The target is a LytTr DNA-binding domain-containing protein from Actinomycetes.

Target sequence: MSGVTSLVRRESISWVEAVGDYARLHAESGAHLVRIPLSTLESRWQEKGFARVHRSYLVALPMVTGLRATGGGTVVSIRANGASEAVELPVSRRQVRELKDRLVRDPLRQYRSPAVRDDA

Starting nanobody, numbered sequentially along the chain as the target is: EVQLVESGGGLVQPGGSLRLSCTTSTSLSIFPLAGWYRQAPGKQRELVASITDGGKTKYADSMKGRFTISRDNARNTVFLEMNNLTTEDTAVYYCNAMGAPTSPQPGEYWGQGTQVTVSS

Predicted starting complex, target first:
């Protein structure tokens, strides 16, 4: 019964967590485990609205609700997505600028998800 | 039916240590990923540590160096050794295990949690 990864659509994923040799996909349907490096997912999905924010985290830009500085660094907020709860994730110092730039380049991205209305 | 049962929580003074245990009702070896999360009142649940079936570990940045995760497949148990505890570590600690999509026990499983309170 292989092929479960074909049942988790990229468009349903809000964020990804690297854990050892695995990626934990946080999707509308819940968490799913795949044996794919985070760097590979980053490369495949960079032009599909995903951004690396931390050595351990990849986020769907349409799911970002905010970015704020804290005493310990910068955090990004990710909206709830069905069975996946809202979360705040750390953003590495080297990724903050790139993340800000990507969030600004499309000022309508948050309520006009990059592929949702065009992918139909 | 997969059940994860946490134990070892309790009240401890700052600077103290606790060892948490999570025993799985089925063979732990069928879970390529297991770990510990925590949730303080009014806060989001956050990763503490995770460990793969190959022994690779991941720790949240704030726990690195103080906490050690391990797994003992023969005893179907995942451990979290917590040292130099502070009041910031007060939370409910949850055991988590994930089965591969192709296993007889796919998906994500959670324990009911064990309270850790660090207080003088």
């Amino acid at each position: 019964m292989s092929g479960v990864t074909s049942l988790v659509r990229r468009e349903s994923i809000s964020w990804v967590e690297a854990v050892g040799d695995y990626a934990r996909l946080h999707a509308e349907s819940g968490a799913h485990l795949v044996r794919i490096p985070l760097s590979t997912l980053e490369s495949r999905w960079q032009e599909k609205g995903f951004a690396r924010v931390h050595r351990s985290y990849l986020v769907a830009l349409p799911m970002v609700t905010g970015l704020r500085a804290t005493g310990g660094g910068t955090v990004v907020s990710i909206r709830a997505n069905g069975a996946s709860e809202a979360v705040e994730l750390p953003v590495s110092r080297r990724q903050v600028r790139e993340l800000k730039d990507r969030l600004v380049r499309d000022p309508l991205r948050q309520y006009r998800s990059p592929a949702v209305r065009d992918d139909a | 039916e997969v059940q994860l049962v946490e134990s070892g929580g309790g009240l401890v003074q700052p600077g103290g240590s606790l060892r948490l245990s999570c025993t799985t009702s089925t063979s732990l070896s069928i879970f390529p990923l297991a770990g510990w999360y925590r949730q303080a009142p009014g806060k989001q649940r956050e990763l503490v540590a995770s460990i793969t079936d190959g022994g690779k570990t991941k720790y949240a940045d704030s726990m690195k160096g103080r906490f050690t995760i391990s797994r003992d497949n023969a005893r179907n148990t995942v451990f979290l050794e917590m040292n130099n505890l502070t009041t910031e570590d007060t939370a409910v600690y949850y055991c988590n295990a994930m089965g591969a999509p192709t296993s007889p026990q796919p998906g994500e499983y959670w324990g009911q949690g064990t309270q850790v309170t660090v207080s003088s």

All structures and binding outcomes here are computed, not measured.

## Mutant 1: K58N

Carrying K58N, the binder is predicted to bind like the starting design, which remains the current lead. The CDR2 lysine forms a salt bridge with target E17 and a hydrogen bond to the backbone of target A18. Asparagine only brushes that area, so both interactions appear dispensable here.

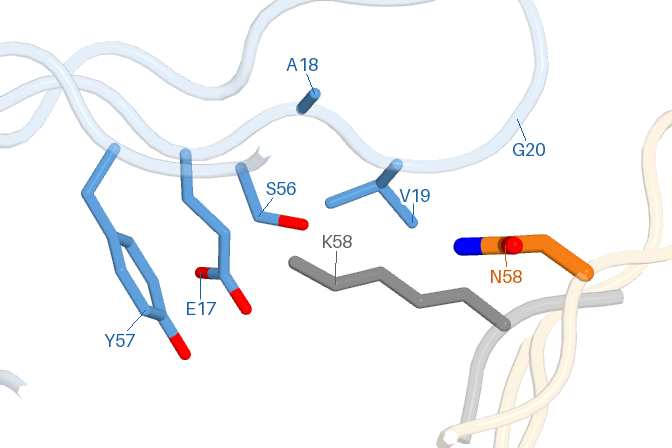
K58N near target E17, A18 and V19, with the old side chain gray, the new one orange and target residues blue. Dashes in these pictures mark polar contacts in a single prediction; the text counts only contacts that most of the models share.

## Mutant 2: A100L

With A100L, the complex is modelled as far more tightly bound. The CDR3 alanine has no steady contact, whereas leucine reaches target Y22, L33 and V34, probably burying a hydrophobic patch. Binder D53 also gains a hydrogen bond to target Y22, while binder Y37 stops packing against target R24 and binder K56 loses its salt bridge to target D21. This mutant becomes the current lead.

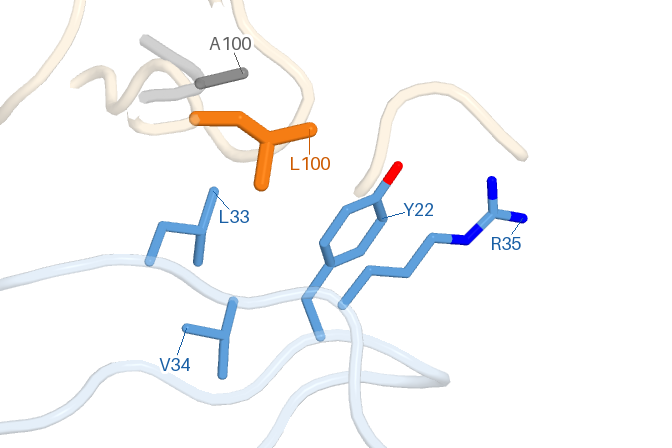
A100L beside target Y22, L33, V34 and R35.

## Mutant 3: E108F

For E108F, the predicted verdict is strongly unfavorable. The CDR3 glutamate pairs with target R24, and with phenylalanine there the binder cannot be placed with confidence. Lost charge pairing or added bulk could be responsible, but without a reliable structure we cannot say which.

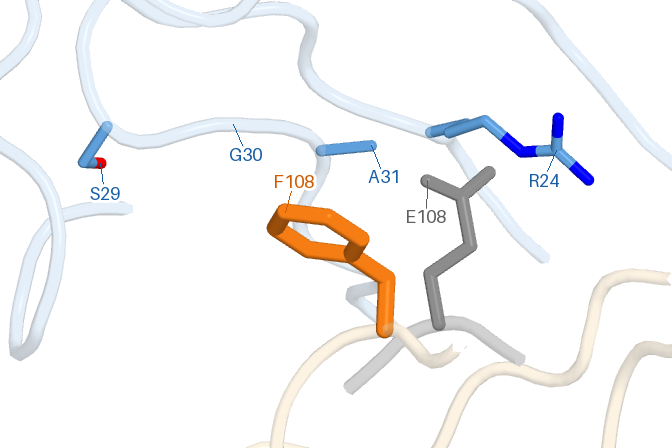
E108F near target R24, S29, G30 and A31.

## Mutant 4: T57L

Carrying T57L, the binder is expected to bind about as well as the current lead, which stays. The CDR2 threonine only grazes target V19, and leucine makes no lasting contact. Extra hydrophobic surface presumably earns nothing without a partner.

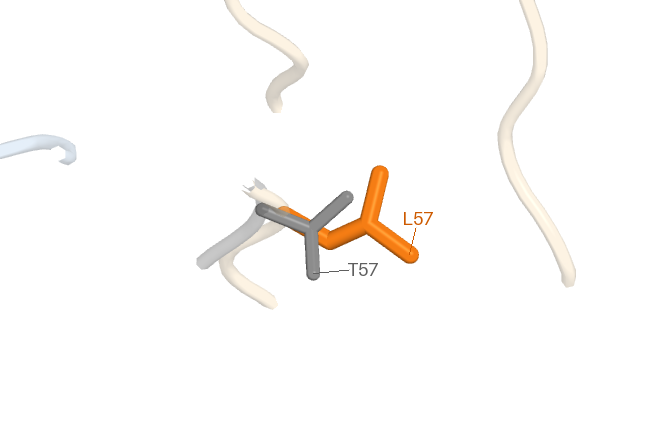
T57L, with no target residue close enough to draw.

## Mutant 5: N96Q

With N96Q, the modelled complex seems just as tightly bound, and the lead is unchanged. Both amides hydrogen-bond to target R24, so this CDR3 position apparently has room for an extra methylene.

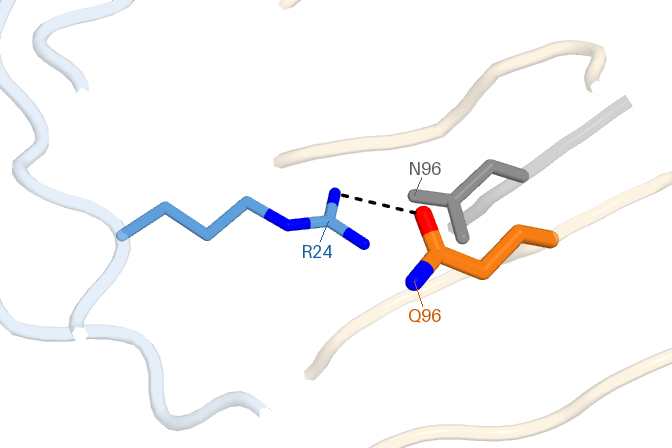
N96Q beside target R24.

## Mutant 6: L33F

Looking at L33F, the computed verdict is unfavorable. The binder's L33, in CDR1, rests against target V19 and the target's own L33. Phenylalanine keeps both contacts and adds target R24, while binder K58 comes away from target V19. The ring may fit less comfortably than leucine despite touching more.

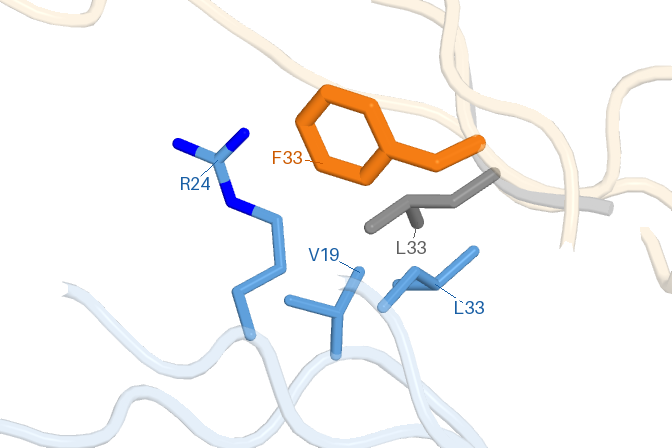
Binder L33F against target V19, R24 and L33.

## Mutant 7: S50T

Carrying S50T, the binder is predicted to bind worse than the current lead. The CDR2 serine just touches target V19, and threonine brushes both that residue and target R24. Binder K58 again stops packing on target V19. The added methyl may crowd its neighbors, though such faint contacts explain little.

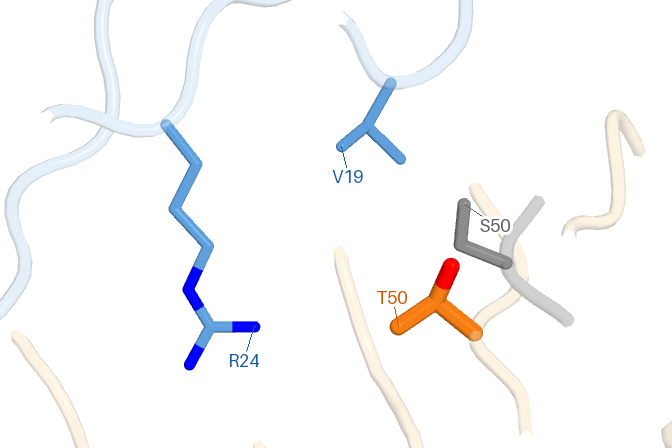
S50T near target V19 and R24.

## Mutant 8: D53A

With D53A, the complex is modelled as more loosely bound. The CDR2 aspartate hydrogen-bonds to target Y22, while alanine has no steady contact. This suggests the position benefits from a side chain that reaches the tyrosine.

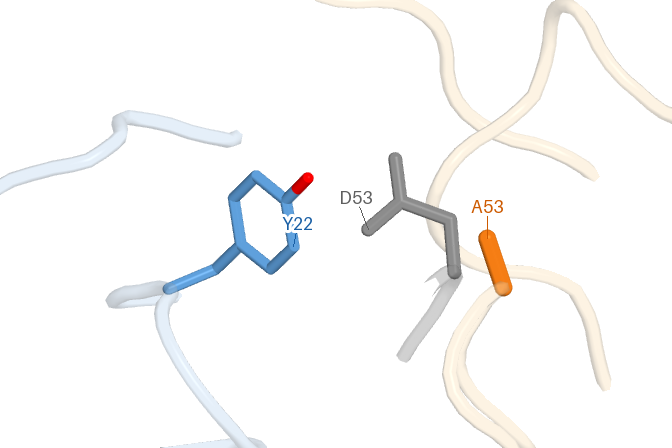
D53A beside target Y22.

## Mutant 9: L33S

For L33S, the predicted verdict is strongly unfavorable. Serine scarcely reaches target V19 and L33, which leucine packs against. Binder K58 loses its contacts with target V19 and Y57, and new polar contacts from binder Q44, K56 and K58 do not compensate. Taken with the phenylalanine result, this points to a site suited to a medium-sized aliphatic side chain.

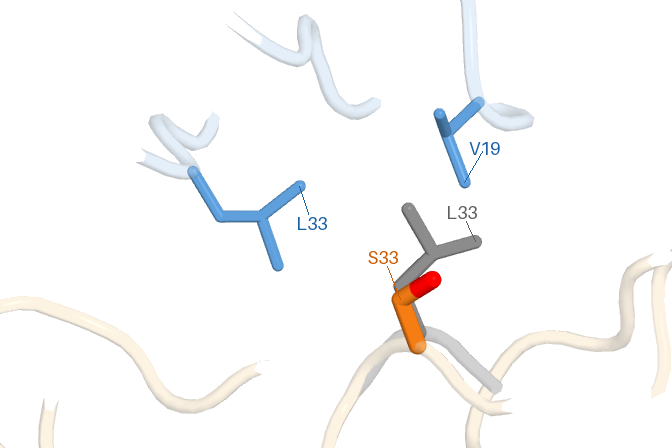
Binder L33S near target V19 and L33.

## Mutant 10: L100Y

Carrying L100Y, the binder is expected to bind far worse than the current lead. Tyrosine packs against target Y22 and hydrogen-bonds to it, but gives up leucine's contacts with target L33 and V34. A rigid ring with a polar tip apparently cannot settle into the whole patch.

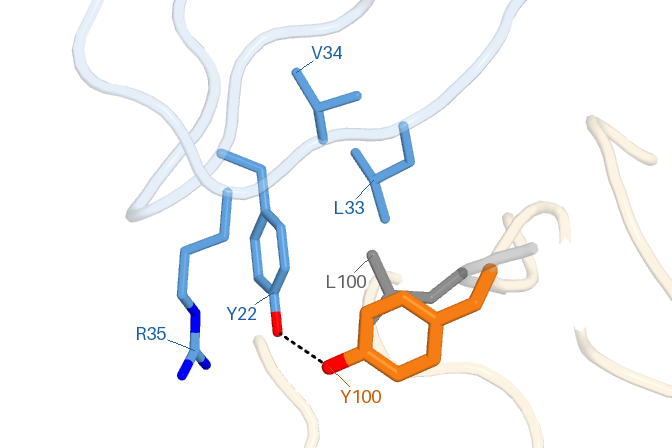
L100Y beside target Y22, L33, V34 and R35.

## Mutant 11: T52V

With T52V, the predicted complex seems about as tightly bound, so the current lead stays. Valine has nearly the shape of the CDR2 threonine and likewise sits against target V19 and Y22, suggesting that shape matters more than the hydroxyl. Binder D53 loses its hydrogen bond to target Y22 at no evident net cost, so that bond alone may not explain the D53A result.

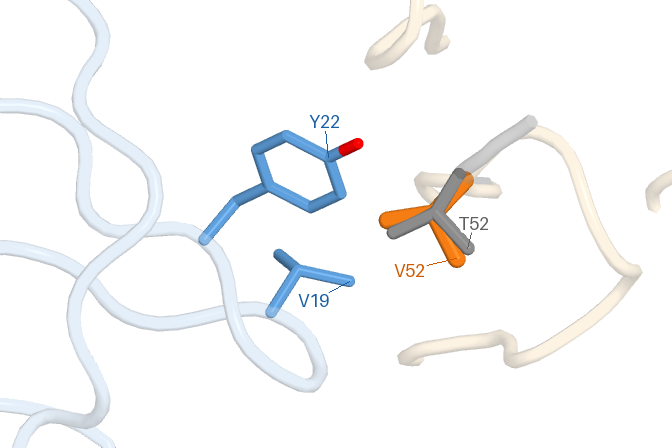
T52V against target V19 and Y22.

## Mutant 12: P101D

Looking at P101D, the computed verdict is favorable. The CDR3 proline only skims target T5, L7 and L33. Aspartate hydrogen-bonds to target T5 and H32, packs against both and target L7, and makes a backbone-to-backbone hydrogen bond with target L33. Proline has no backbone NH, so replacing it may help as much as adding the carboxylate. Binder P106 now packs on target L7 too.

Binder K58 leaves target V19 here as well, so that loss is unlikely to explain the earlier setbacks by itself. This mutant, which retains A100L, becomes the current lead.

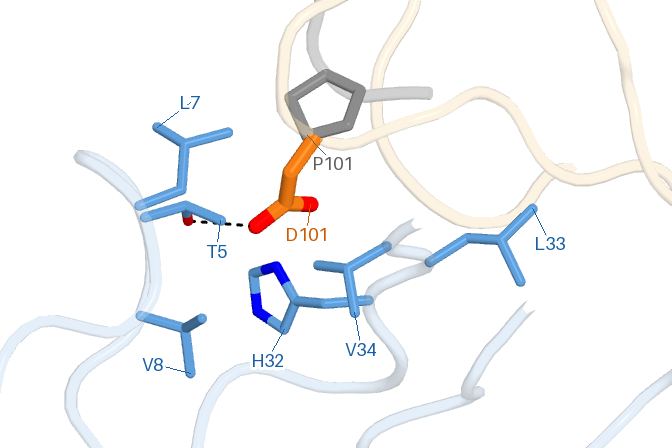
P101D among target T5, L7, V8, H32, L33 and V34.

## Mutant 13: G99H

Carrying G99H, the binder is predicted to bind far worse than the current lead. Glycine and histidine both make only glancing contact with target L33, but binder D101 and P106 lose their packing on target L7. The effect looks indirect, perhaps because CDR3 needs glycine's small size or backbone freedom here.

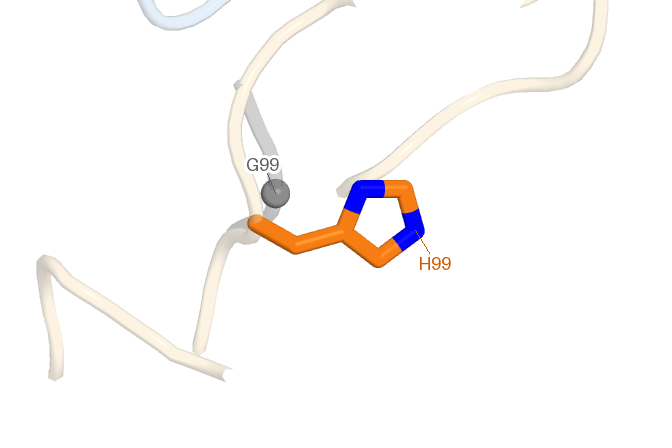
G99H, with no target residue close enough to draw.

## Mutant 14: P32G

With P32G, the modelled complex seems much more loosely bound. The CDR1 proline lies against target Y22 and L33, which glycine hardly touches, and a new contact between binder D101 and target V34 does not make up for it. The ring probably supplies both nonpolar surface and loop rigidity.

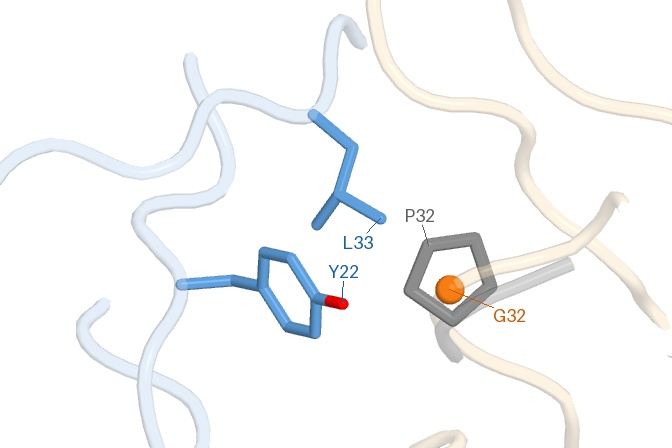
P32G near target Y22 and L33.

## Mutant 15: L100P

For L100P, the predicted verdict is unfavorable. Proline trades leucine's packing on target Y22, L33 and V34 for a faint touch on target L33, and binder D53 stops packing against target Y22. Like alanine, it seems too short to cover the patch, and it also constrains the backbone.

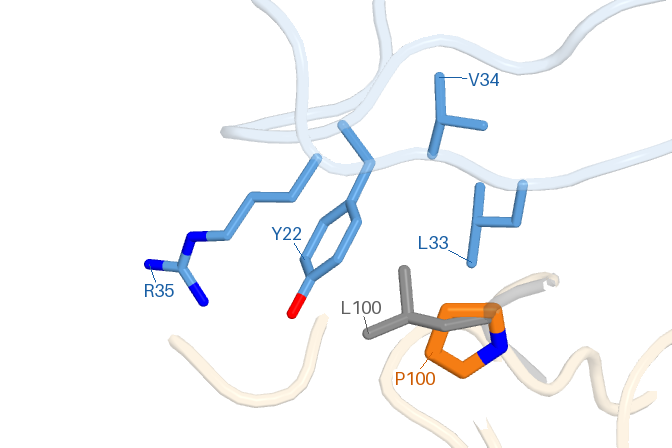
L100P near target Y22, L33, V34 and R35.

## Mutant 16: G107K

Carrying G107K, the binder is expected to bind far worse than the current lead. The CDR3 glycine brushes target A31, and lysine finds no steady partner. Binder D101 and P106 leave target L7, while binder P104 moves onto it and binder P106 shifts to target H32. This suggests the loop slips into a poorer arrangement.

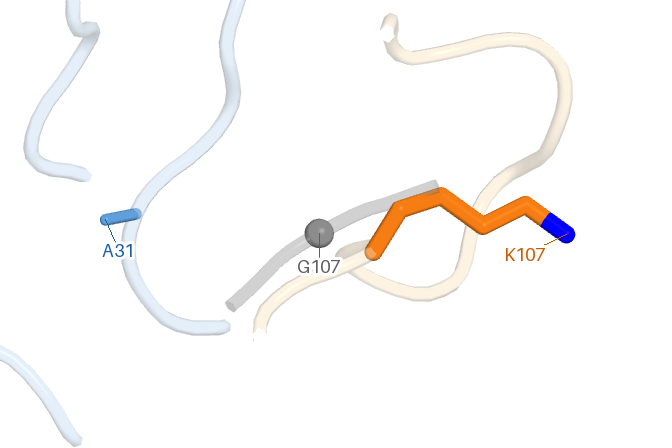
G107K near target A31.

## Mutant 17: M98N

With M98N, the complex is modelled as more loosely bound. The CDR3 methionine spans target R24, A31, H32 and L33. Asparagine hydrogen-bonds to target R24 but packs only on target L33, while the binder's L33 picks up a contact with target R24. These gains apparently cannot replace the coverage of a long, flexible, nonpolar chain.

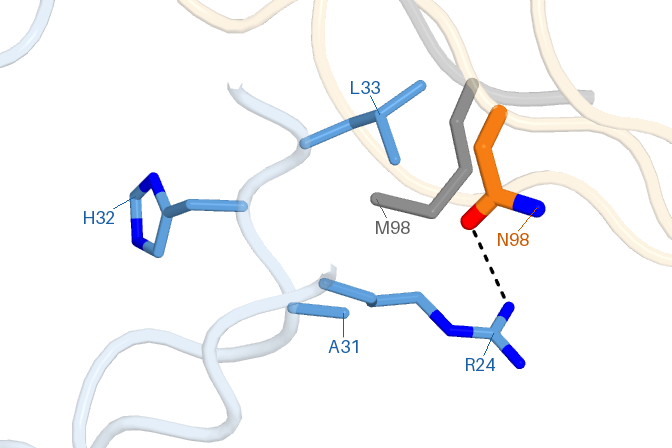
M98N beside target R24, A31, H32 and L33.

## Mutant 18: G99Q

Looking at G99Q, the computed verdict is unfavorable. Like glycine, glutamine only grazes target L33, and binder P106 loses its packing on target L7. The penalty is milder than with histidine, but both results suggest that a sizeable side chain here disturbs CDR3.

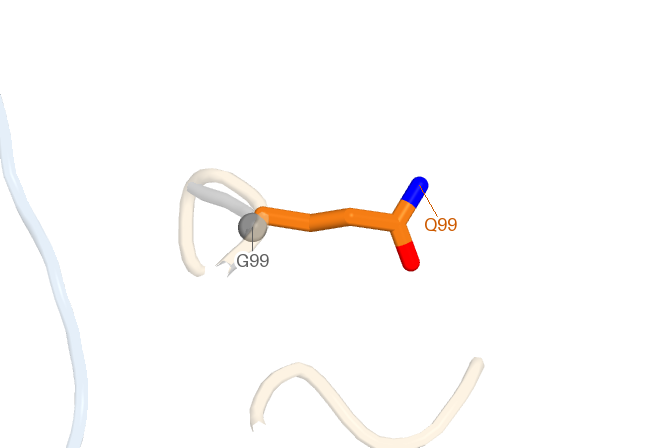
G99Q, with no target residue close enough to draw.

## What the predictions favor

The best design overall carries A100L and P101D. It is predicted to bind far better than the starting nanobody, and its interface is modelled with confidence.

Final sequence: EVQLVESGGGLVQPGGSLRLSCTTSTSLSIFPLAGWYRQAPGKQRELVASITDGGKTKYADSMKGRFTISRDNARNTVFLEMNNLTTEDTAVYYCNAMGLDTSPQPGEYWGQGTQVTVSS

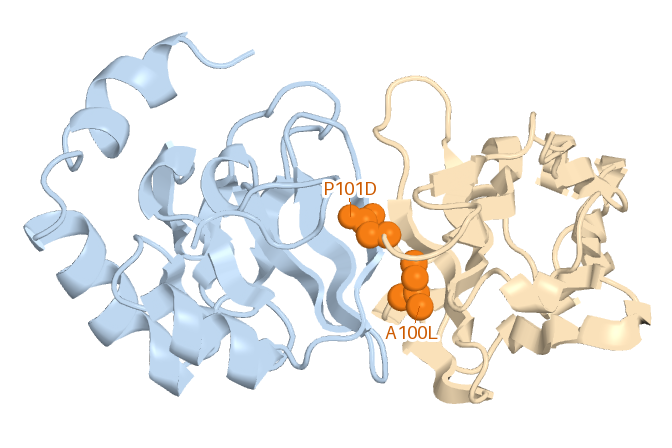
The final complex, with the target pale blue, the binder pale orange and the side chains that differ from the start as orange spheres.

The predictions favor close nonpolar packing over target V19, Y22, L33 and V34, extending to target A31 and H32. On the binder, that means proline at 32, leucine at 33 and 100, and a long, flexible methionine at 98. Shortening any of these weakens predicted binding, as do the aromatic rings tried at 33 and 100.

Around this core, the models favor binder D101, whose side chain engages target T5 and H32 and whose backbone pairs with target L33. They also prefer binder D53 against target Y22, a small serine at binder position 50, and glutamate over phenylalanine at 108, although in the final model E108 packs on target A31 without a clear salt bridge. Binder positions 52, 57, 58 and 96 tolerate the substitutions tried.

The changes to avoid, by these predictions, are trading core packing for a hydrogen bond and putting large side chains at binder G99 or G107. Those glycines make little contact themselves, but they seem to let CDR3 lie against target L7.